The site on this SCP domain-containing protein from Ancylostoma ceylanicum poses a mixed chemical problem. A binder has to cover methionine, leucine and aromatic side chains on helices and strands, while also accommodating acidic residues and loops with exposed backbone groups.

Target sequence: MGCEQRVARGEAERFGPAREMYGLVYDCGLEKKAARETRRPGNVGDLGAVRFTIDYEGSEMSALNKVLKTLYSDEGAMRQVIYPKATRYGCSARLRRNKKTGVRRMEWVCLYDKKPQDGESLEGGKFCNENKDCTYYKDSTCEWDLCYTFF

The starting design is a helical minibinder of 92 residues: MLLELLKILMQMLKRVLARMPGMSREEAEEEIRKFVKKALKLFREYLRRRRGGGDEDEDEEFEEEEEEFEEMALDFFEEEYEEFERRRRRRR

Modelled complex:
């Protein structure tokens, strides 16, 4: 599950809200930008971002539990996670350990190709049945109820 | 390492959450349980591969943390489903 997948970015016709739900494809360029964000947070422009910092002890499962807790309480992050128009994402993290306490800190960033606008309704992302149902981004295909953009 | 599991988690969250509005409550619960099983299986496989060179981390704490993960995941998705139900039932 490394950064092996190559996927072309779709060009969108930007007319109104997307009526269909787009699936996420992992993007190595966004992963590299996410890595830079973990070292030097800054302006990501029009990209969407989901960021958290968690401190955890014990196993990596404990860290996963805290990630879910963080998402549960973060409405903005959840809006990005389910945003219908996002088609690409990439993530990185920076891990540190306090030698004195053993506590580990994870600084996590995921970047997305599209972000919801303030106040944008996220209703209307519907499952597709066939390729022609995928009308928001040109040349999209329907795979397992979600629309995907490629070249 | 944990990072690969988190990448998968983020993708699966969108897939599960995006499908919930088209499901009955019972169907949503089944999809959530499938999500939990898949995530725990990947987590156990990840730990096994990491520990292939290390052998000191067997303890009962993993089983308790897996149960906590399941409880939290179920609570998380159930709250999201109820929120969706409330928004759908309101007239706008």
């Amino acid at each position: 599950m490394g950064c092996e997948q190559r996927v072309a970015r779709g060009e969108a016709e930007r007319f109104g809200p997307a009526r269909e739900m787009y699936g996420l494809v992992y993007d190595c360029g966004l992963e590299k930008k996410a890595a830079r964000e973990t070292r030097r947070p800054g302006n990501v422009g029009d990209l969407g971002a989901v960021r958290f910092t968690i401190d955890y002890e014990g196993s990596e499962m404990s860290a996963l539990n805290k990630v879910l807790k963080t998402l549960y309480s973060d409405e903005g992050a959840m809006r990005q996670v389910i945003y219908p128009k996002a088609t690409r994402y990439g993530c990185s993290a920076r891990l540190r350990r306090n030698k004195k306490t053993g506590v580990r800190r994870m600084e996590w960033v995921c970047l997305y190709d599209k972000k919801p606008q303030d106040g944008e309704s996220l209703e209307g992302g519907k499952f597709c049945n066939e390729n022609k149902d995928c009308t928001y981004y040109k040349d999209s295909t329907c795979e397992w109820d979600l629309c995907y953009t490629f070249f | 390492m944990l990072l690969e599991l988190l990448k998968i988690l983020m993708q699966m969250l969108k897939r599960v959450l995006a499908r919930m509005p088209g499901m009955s409550r019972e169907e949503a619960e089944e999809e959530i349980r499938k999500f939990v099983k898949k995530a725990l299986k990947l987590f156990r496989e990840y730990l096994r591969r990491r520990r292939g060179g290390g052998d000191e981390d067997e303890d009962e704490e993993f089983e308790e943390e897996e149960e906590e993960f399941e409880e939290m995941a179920l609570d998380f998705f159930e709250e999201e489903y109820e929120e969706f139900e409330r928004r759908r039932r309101r007239r706008r």

All structures and outcomes here are computed predictions, and none has been tested by experiment. Each mutant is compared with the template, meaning the best design so far, and every swap is in the binder.

F76L replaces a helix 3 phenylalanine that rests against target Tyr72 and Met78. Per the model, the swap probably impairs recognition of the target, and Phe76 stays. The mutant cannot be placed reliably, so its contacts are unknown, but leucine may be too small to cover this patch.

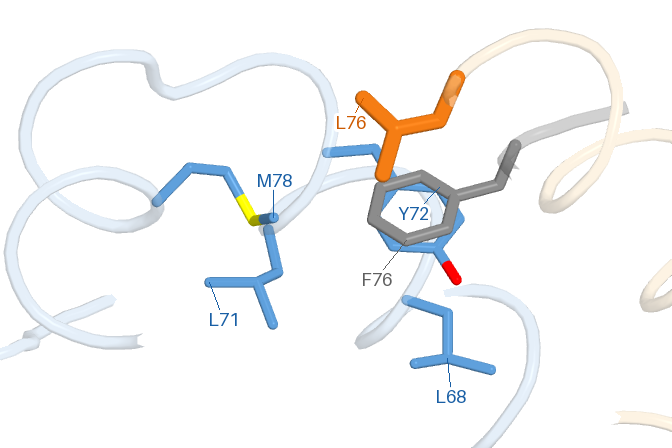
F76L near target Leu68, Leu71, Tyr72 and Met78, with the old side chain gray, the new one orange and target residues blue. The close-ups each come from a single predicted structure, whose polar contacts are dashed; the description keeps to bonds found in a majority of the models.

R15D reverses the charge of a helix 1 residue that lies against target Leu146. In terms of predicted binding, it is neither a gain nor a loss, and the template keeps Arg15. The aspartate only grazes Leu146. Arginine makes no steady polar bond to the target in this pose, so there may be little to lose.

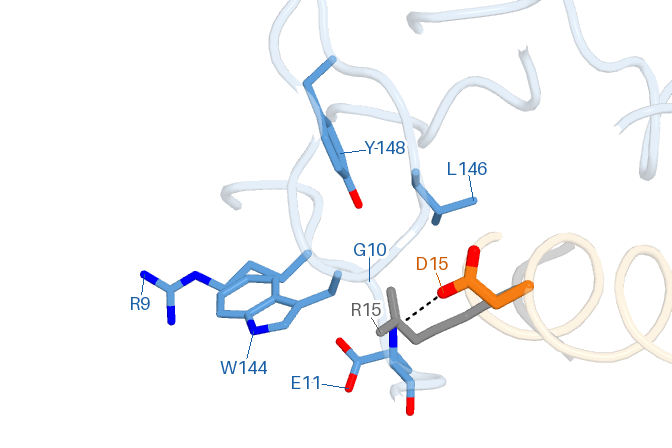
R15D with target Arg9, Trp144, Leu146 and Tyr148.

E80V changes a helix 3 glutamate that has no lasting contact with the target. The modeled complex suggests that this tightens binding greatly, and the mutant becomes the template. Val80 meets target Met78, plausibly giving that nonpolar side chain a more suitable neighbor than a carboxylate. The pose also shifts: binder Leu2 reaches target Trp108, while binder Lys7 loses its salt bridge to target Glu31.

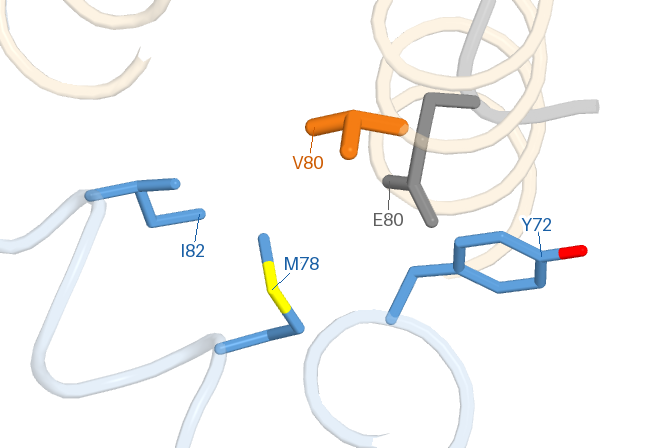
E80V with target Tyr72, Met78 and Ile82.

K14H replaces a helix 1 lysine that lies along target Met21, Leu24 and Leu146 and hydrogen-bonds to the backbone of Tyr22 and Tyr83. The substitution sharply reduces predicted affinity and is dropped. In a shifted pose, His14 touches target Leu24, Val81, Tyr89 and Tyr112, hydrogen-bonding to the last. Histidine probably lacks the reach to bridge the loop backbones as lysine does.

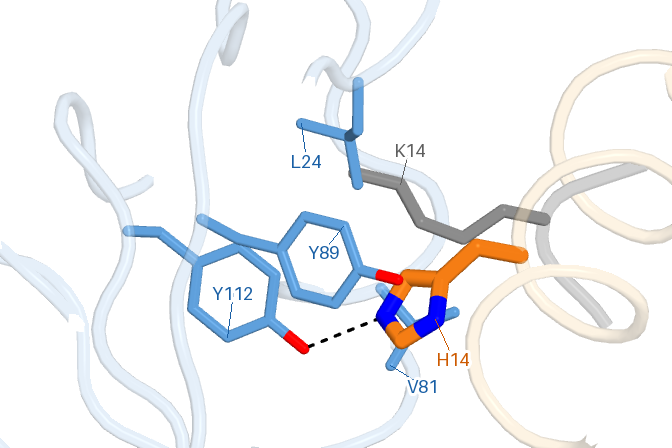
K14H with target Leu24, Val81, Tyr89 and Tyr112, the old binder overlaid on the new pose.

R15V removes an arginine that, in the current template, lies against target Trp144 and Leu146 and hydrogen-bonds to Tyr148 and the Trp144 backbone. Introduced into this binder, it is a large setback for modeled binding, so Arg15 stays. Val15 keeps only the Leu146 contact, the pose moves, and binder Ala18 loses its backbone hydrogen bond to target Phe127. The contrast with R15D probably reflects the polar bonds that arginine has acquired since E80V.

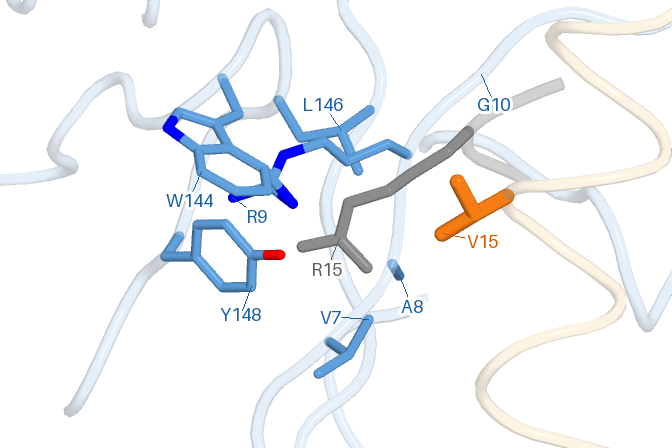
R15V with target Arg9, Trp144, Leu146 and Tyr148.

M10L exchanges a helix 1 methionine that contacts target Val81. Computed affinity improves, and the swap joins the template. Leu10 only brushes target Leu71, Val81 and Tyr112, so the contacts do not explain the gain. A less flexible side chain that suits a helix may contribute.

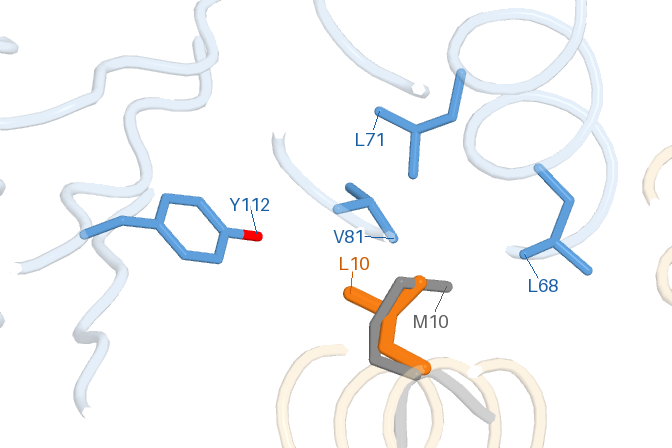
M10L with target Leu68, Leu71, Val81 and Tyr112.

A18I enlarges a helix 1 alanine that sits against target Met21 and Phe127 and shares a backbone hydrogen bond with Phe127. The model indicates that recognition probably suffers, and Ala18 is retained. Ile18 touches target Met21, Gly125, Lys126, Phe127 and Asp145, but the hydrogen bond is gone. Its bulk may hold the backbones apart.

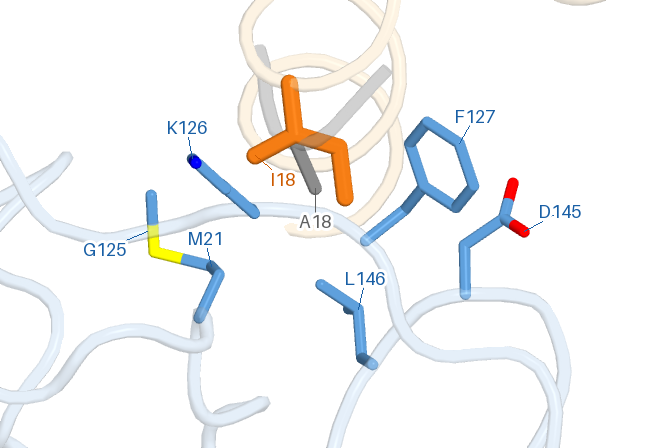
A18I with target Met21, Gly125, Lys126, Phe127 and Asp145.

L9W puts tryptophan where a helix 1 leucine meets target Leu64 and Leu68. For predicted binding, this is a long step backward, and the template stands. Trp9 retains only Leu68. Binder Leu6 also loses target Val67 and Trp108, and binder Met12 loses target Trp144, suggesting that the large ring disturbs the seating of the helix.

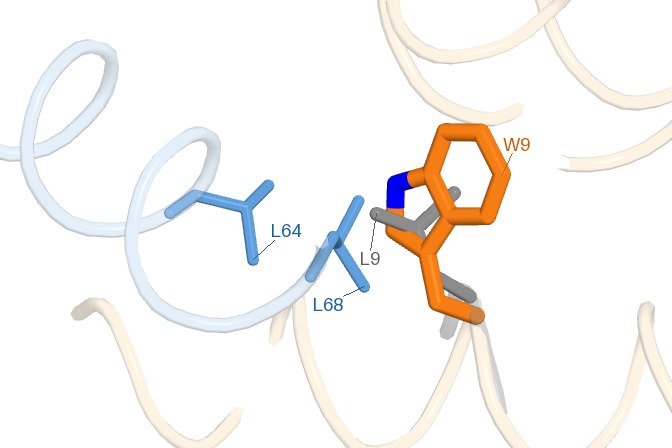
L9W with target Leu64 and Leu68.

R15L and F69Y come together in one mutant. Arg15 engages target Trp144, Leu146 and Tyr148, while Phe69 on helix 3 covers target Met61 and Leu64. The modeled complex suggests much looser binding, and neither swap is kept. Tyr69 has the same partners as before, whereas Leu15 holds only Leu146. Losing arginine's hydrogen bonds fits the R15V result, but this mutant cannot apportion the loss between its swaps.

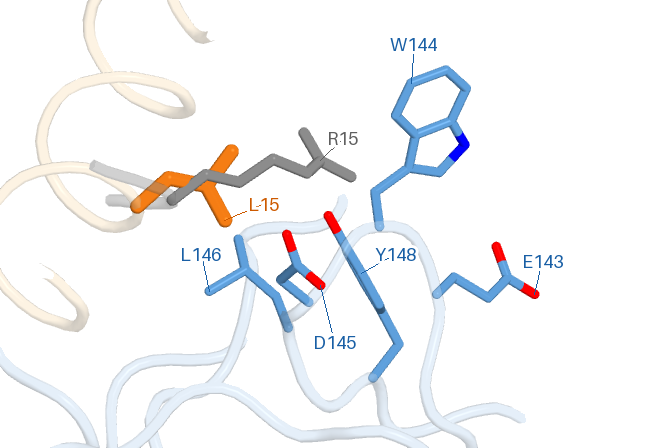
R15L with target Trp144, Asp145, Leu146 and Tyr148.

K38R alters a helix 2 lysine that leans on target Trp144. The substitution is predicted to be about neutral for affinity and is not carried forward. Arg38 leans on the same ring, so either long, positively charged side chain seems to serve.

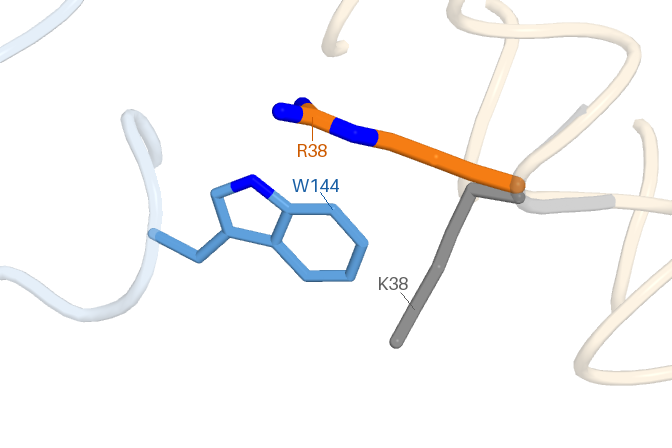
K38R with target Trp144.

R19Y replaces a helix 1 arginine that contacts target Phe127 and forms a salt bridge with Asp145. In this binder it is a major setback for expected binding, and Arg19 remains. Tyr19 lies along target Gly125, Lys126 and Phe127 and hydrogen-bonds to their backbone. These bonds apparently fail to repay the lost charge pair and the contacts lost elsewhere on helix 1.

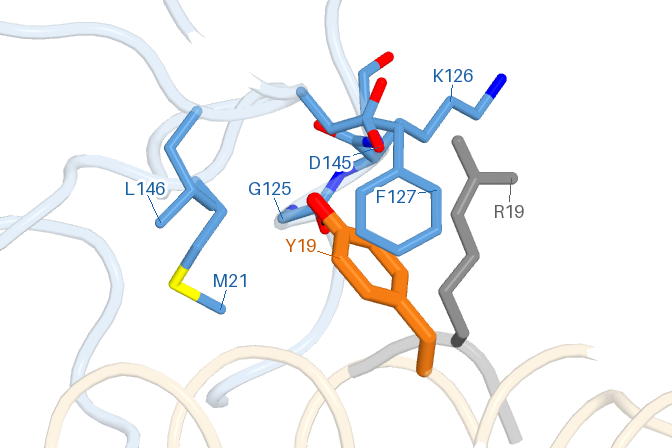
R19Y with target Gly125, Lys126, Phe127 and Asp145, the old binder overlaid on the new pose.

K14H with R19K changes both the lysine bonded to the backbone of target Tyr22 and Tyr83 and the arginine paired with target Asp145. Computed affinity worsens greatly, and both swaps are discarded. No dependable pose emerges. K14H alone is very costly on an earlier template and could account for this, leaving the effect of R19K unknown.

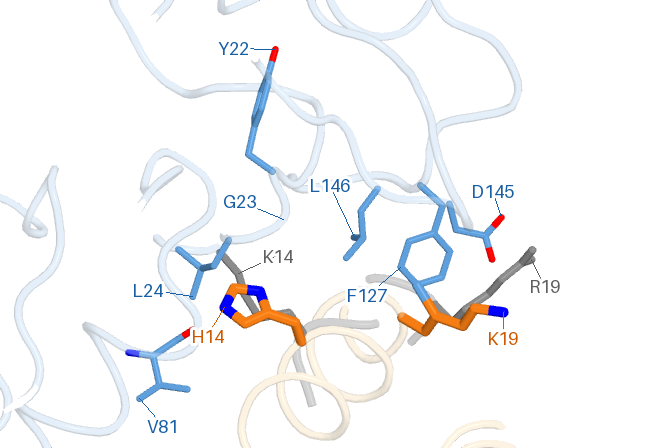
K14H and R19K with target Tyr22, Leu24, Val81, Phe127 and Asp145.

L6F introduces a ring where a helix 1 leucine meets target Val67 and Trp108. Per the model, recognition is probably left intact, and the template keeps Leu6. Phe6 touches target Leu68, Leu71 and Trp108, while binder Leu9 and Phe69 lose target Leu64. The gains and losses may simply cancel.

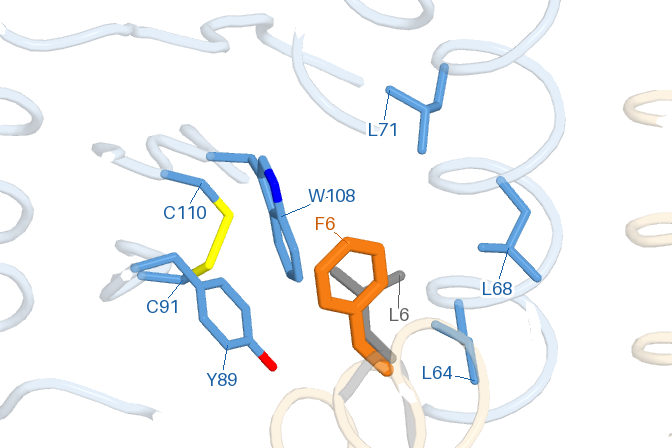
L6F with target Leu64, Leu68, Leu71 and Trp108.

L5G and E68L are made together. Binder Leu5 on helix 1 contacts target Leu64, and binder Glu68 on helix 3 contacts target Met61. In terms of predicted binding, the pair is an improvement, and both enter the template. Gly5 scarcely reaches Leu64, while the binder's new Leu68 stays against Met61. Binder Met1 and Leu2 gain backbone hydrogen bonds to target Glu60, and Met1 also meets Met61. Leucine may suit that methionine better, and glycine may let the binder's N-terminus settle closer, but neither swap is tested alone.

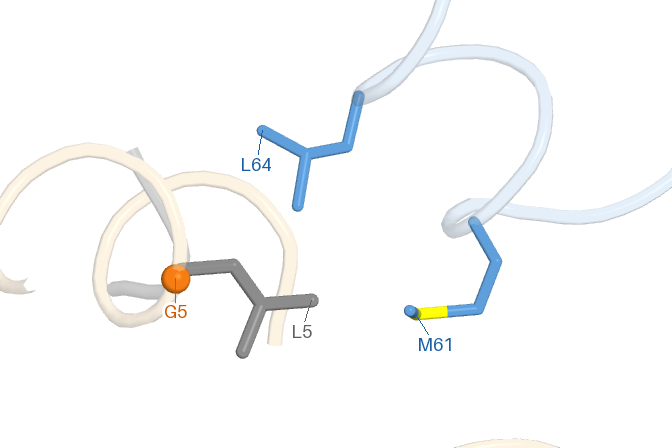
L5G with target Met61 and Leu64.

F69Y, now by itself, adds a hydroxyl to the ring covering target Met61 and Leu64. The modeled complex points to far looser binding, so Phe69 stays. Tyr69 keeps only Met61, and binder Met1 loses its hold on target Glu60 and Met61. The hydroxyl probably fits poorly in these nonpolar surroundings, which may also contribute to the result with R15L.

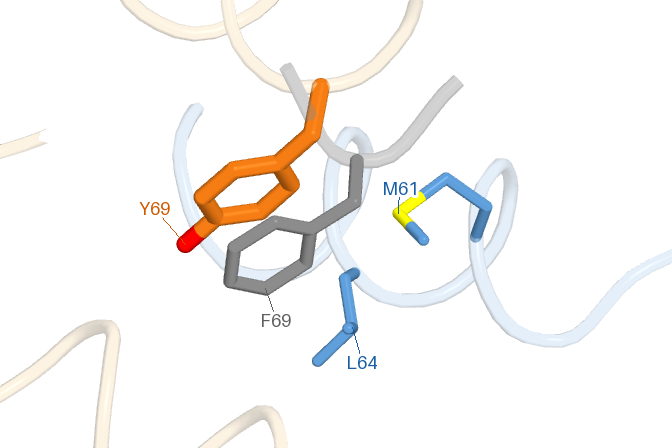
F69Y with target Met61 and Leu64.

The best design carries L5G, M10L, E68L and E80V. Its interface is modeled with confidence, and it is predicted to bind far better than the start.

Final sequence: MLLEGLKILLQMLKRVLARMPGMSREEAEEEIRKFVKKALKLFREYLRRRRGGGDEDEDEEFEEEEELFEEMALDFFEEVYEEFERRRRRRR

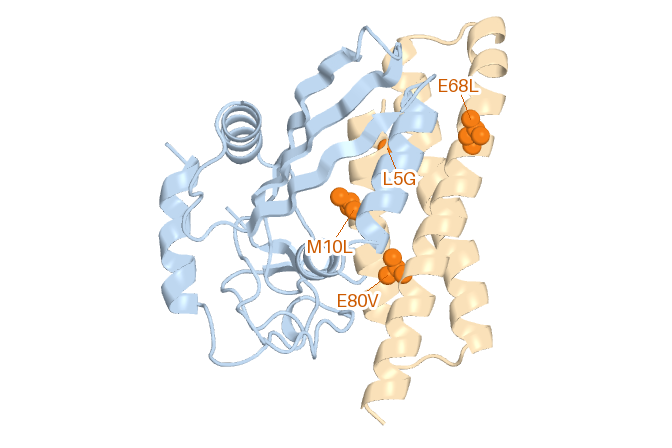
The whole final complex, with the target pale blue, the binder pale orange and side chains that differ from the start as orange spheres.

The predictions favor a binder that combines nonpolar cover for the target's helices with polar anchors in its loops. On helix 1, Leu2, Leu3, Leu6 and Leu9 cover the region around target Leu64, Val67, Leu68 and Trp108, and leucine is preferred to methionine at position 10. On helix 3, binder Leu68, Phe69 and Met72 gather around target Met61, Phe76 meets target Tyr72, and Val80, the largest predicted gain, meets target Met78.

At the loops, the predictions favor binder Lys14 for the backbone of target Tyr22 and Tyr83, Arg15 for target Trp144 and Tyr148, and Arg19 for target Asp145, with a small Ala18 beside target Phe127. They tolerate phenylalanine at binder position 6 and arginine at 38. They argue against replacing the basic anchors once their bonds are formed, adding bulk at 9 or 18, shrinking the ring at 76 to leucine, or putting a hydroxyl on the ring at 69.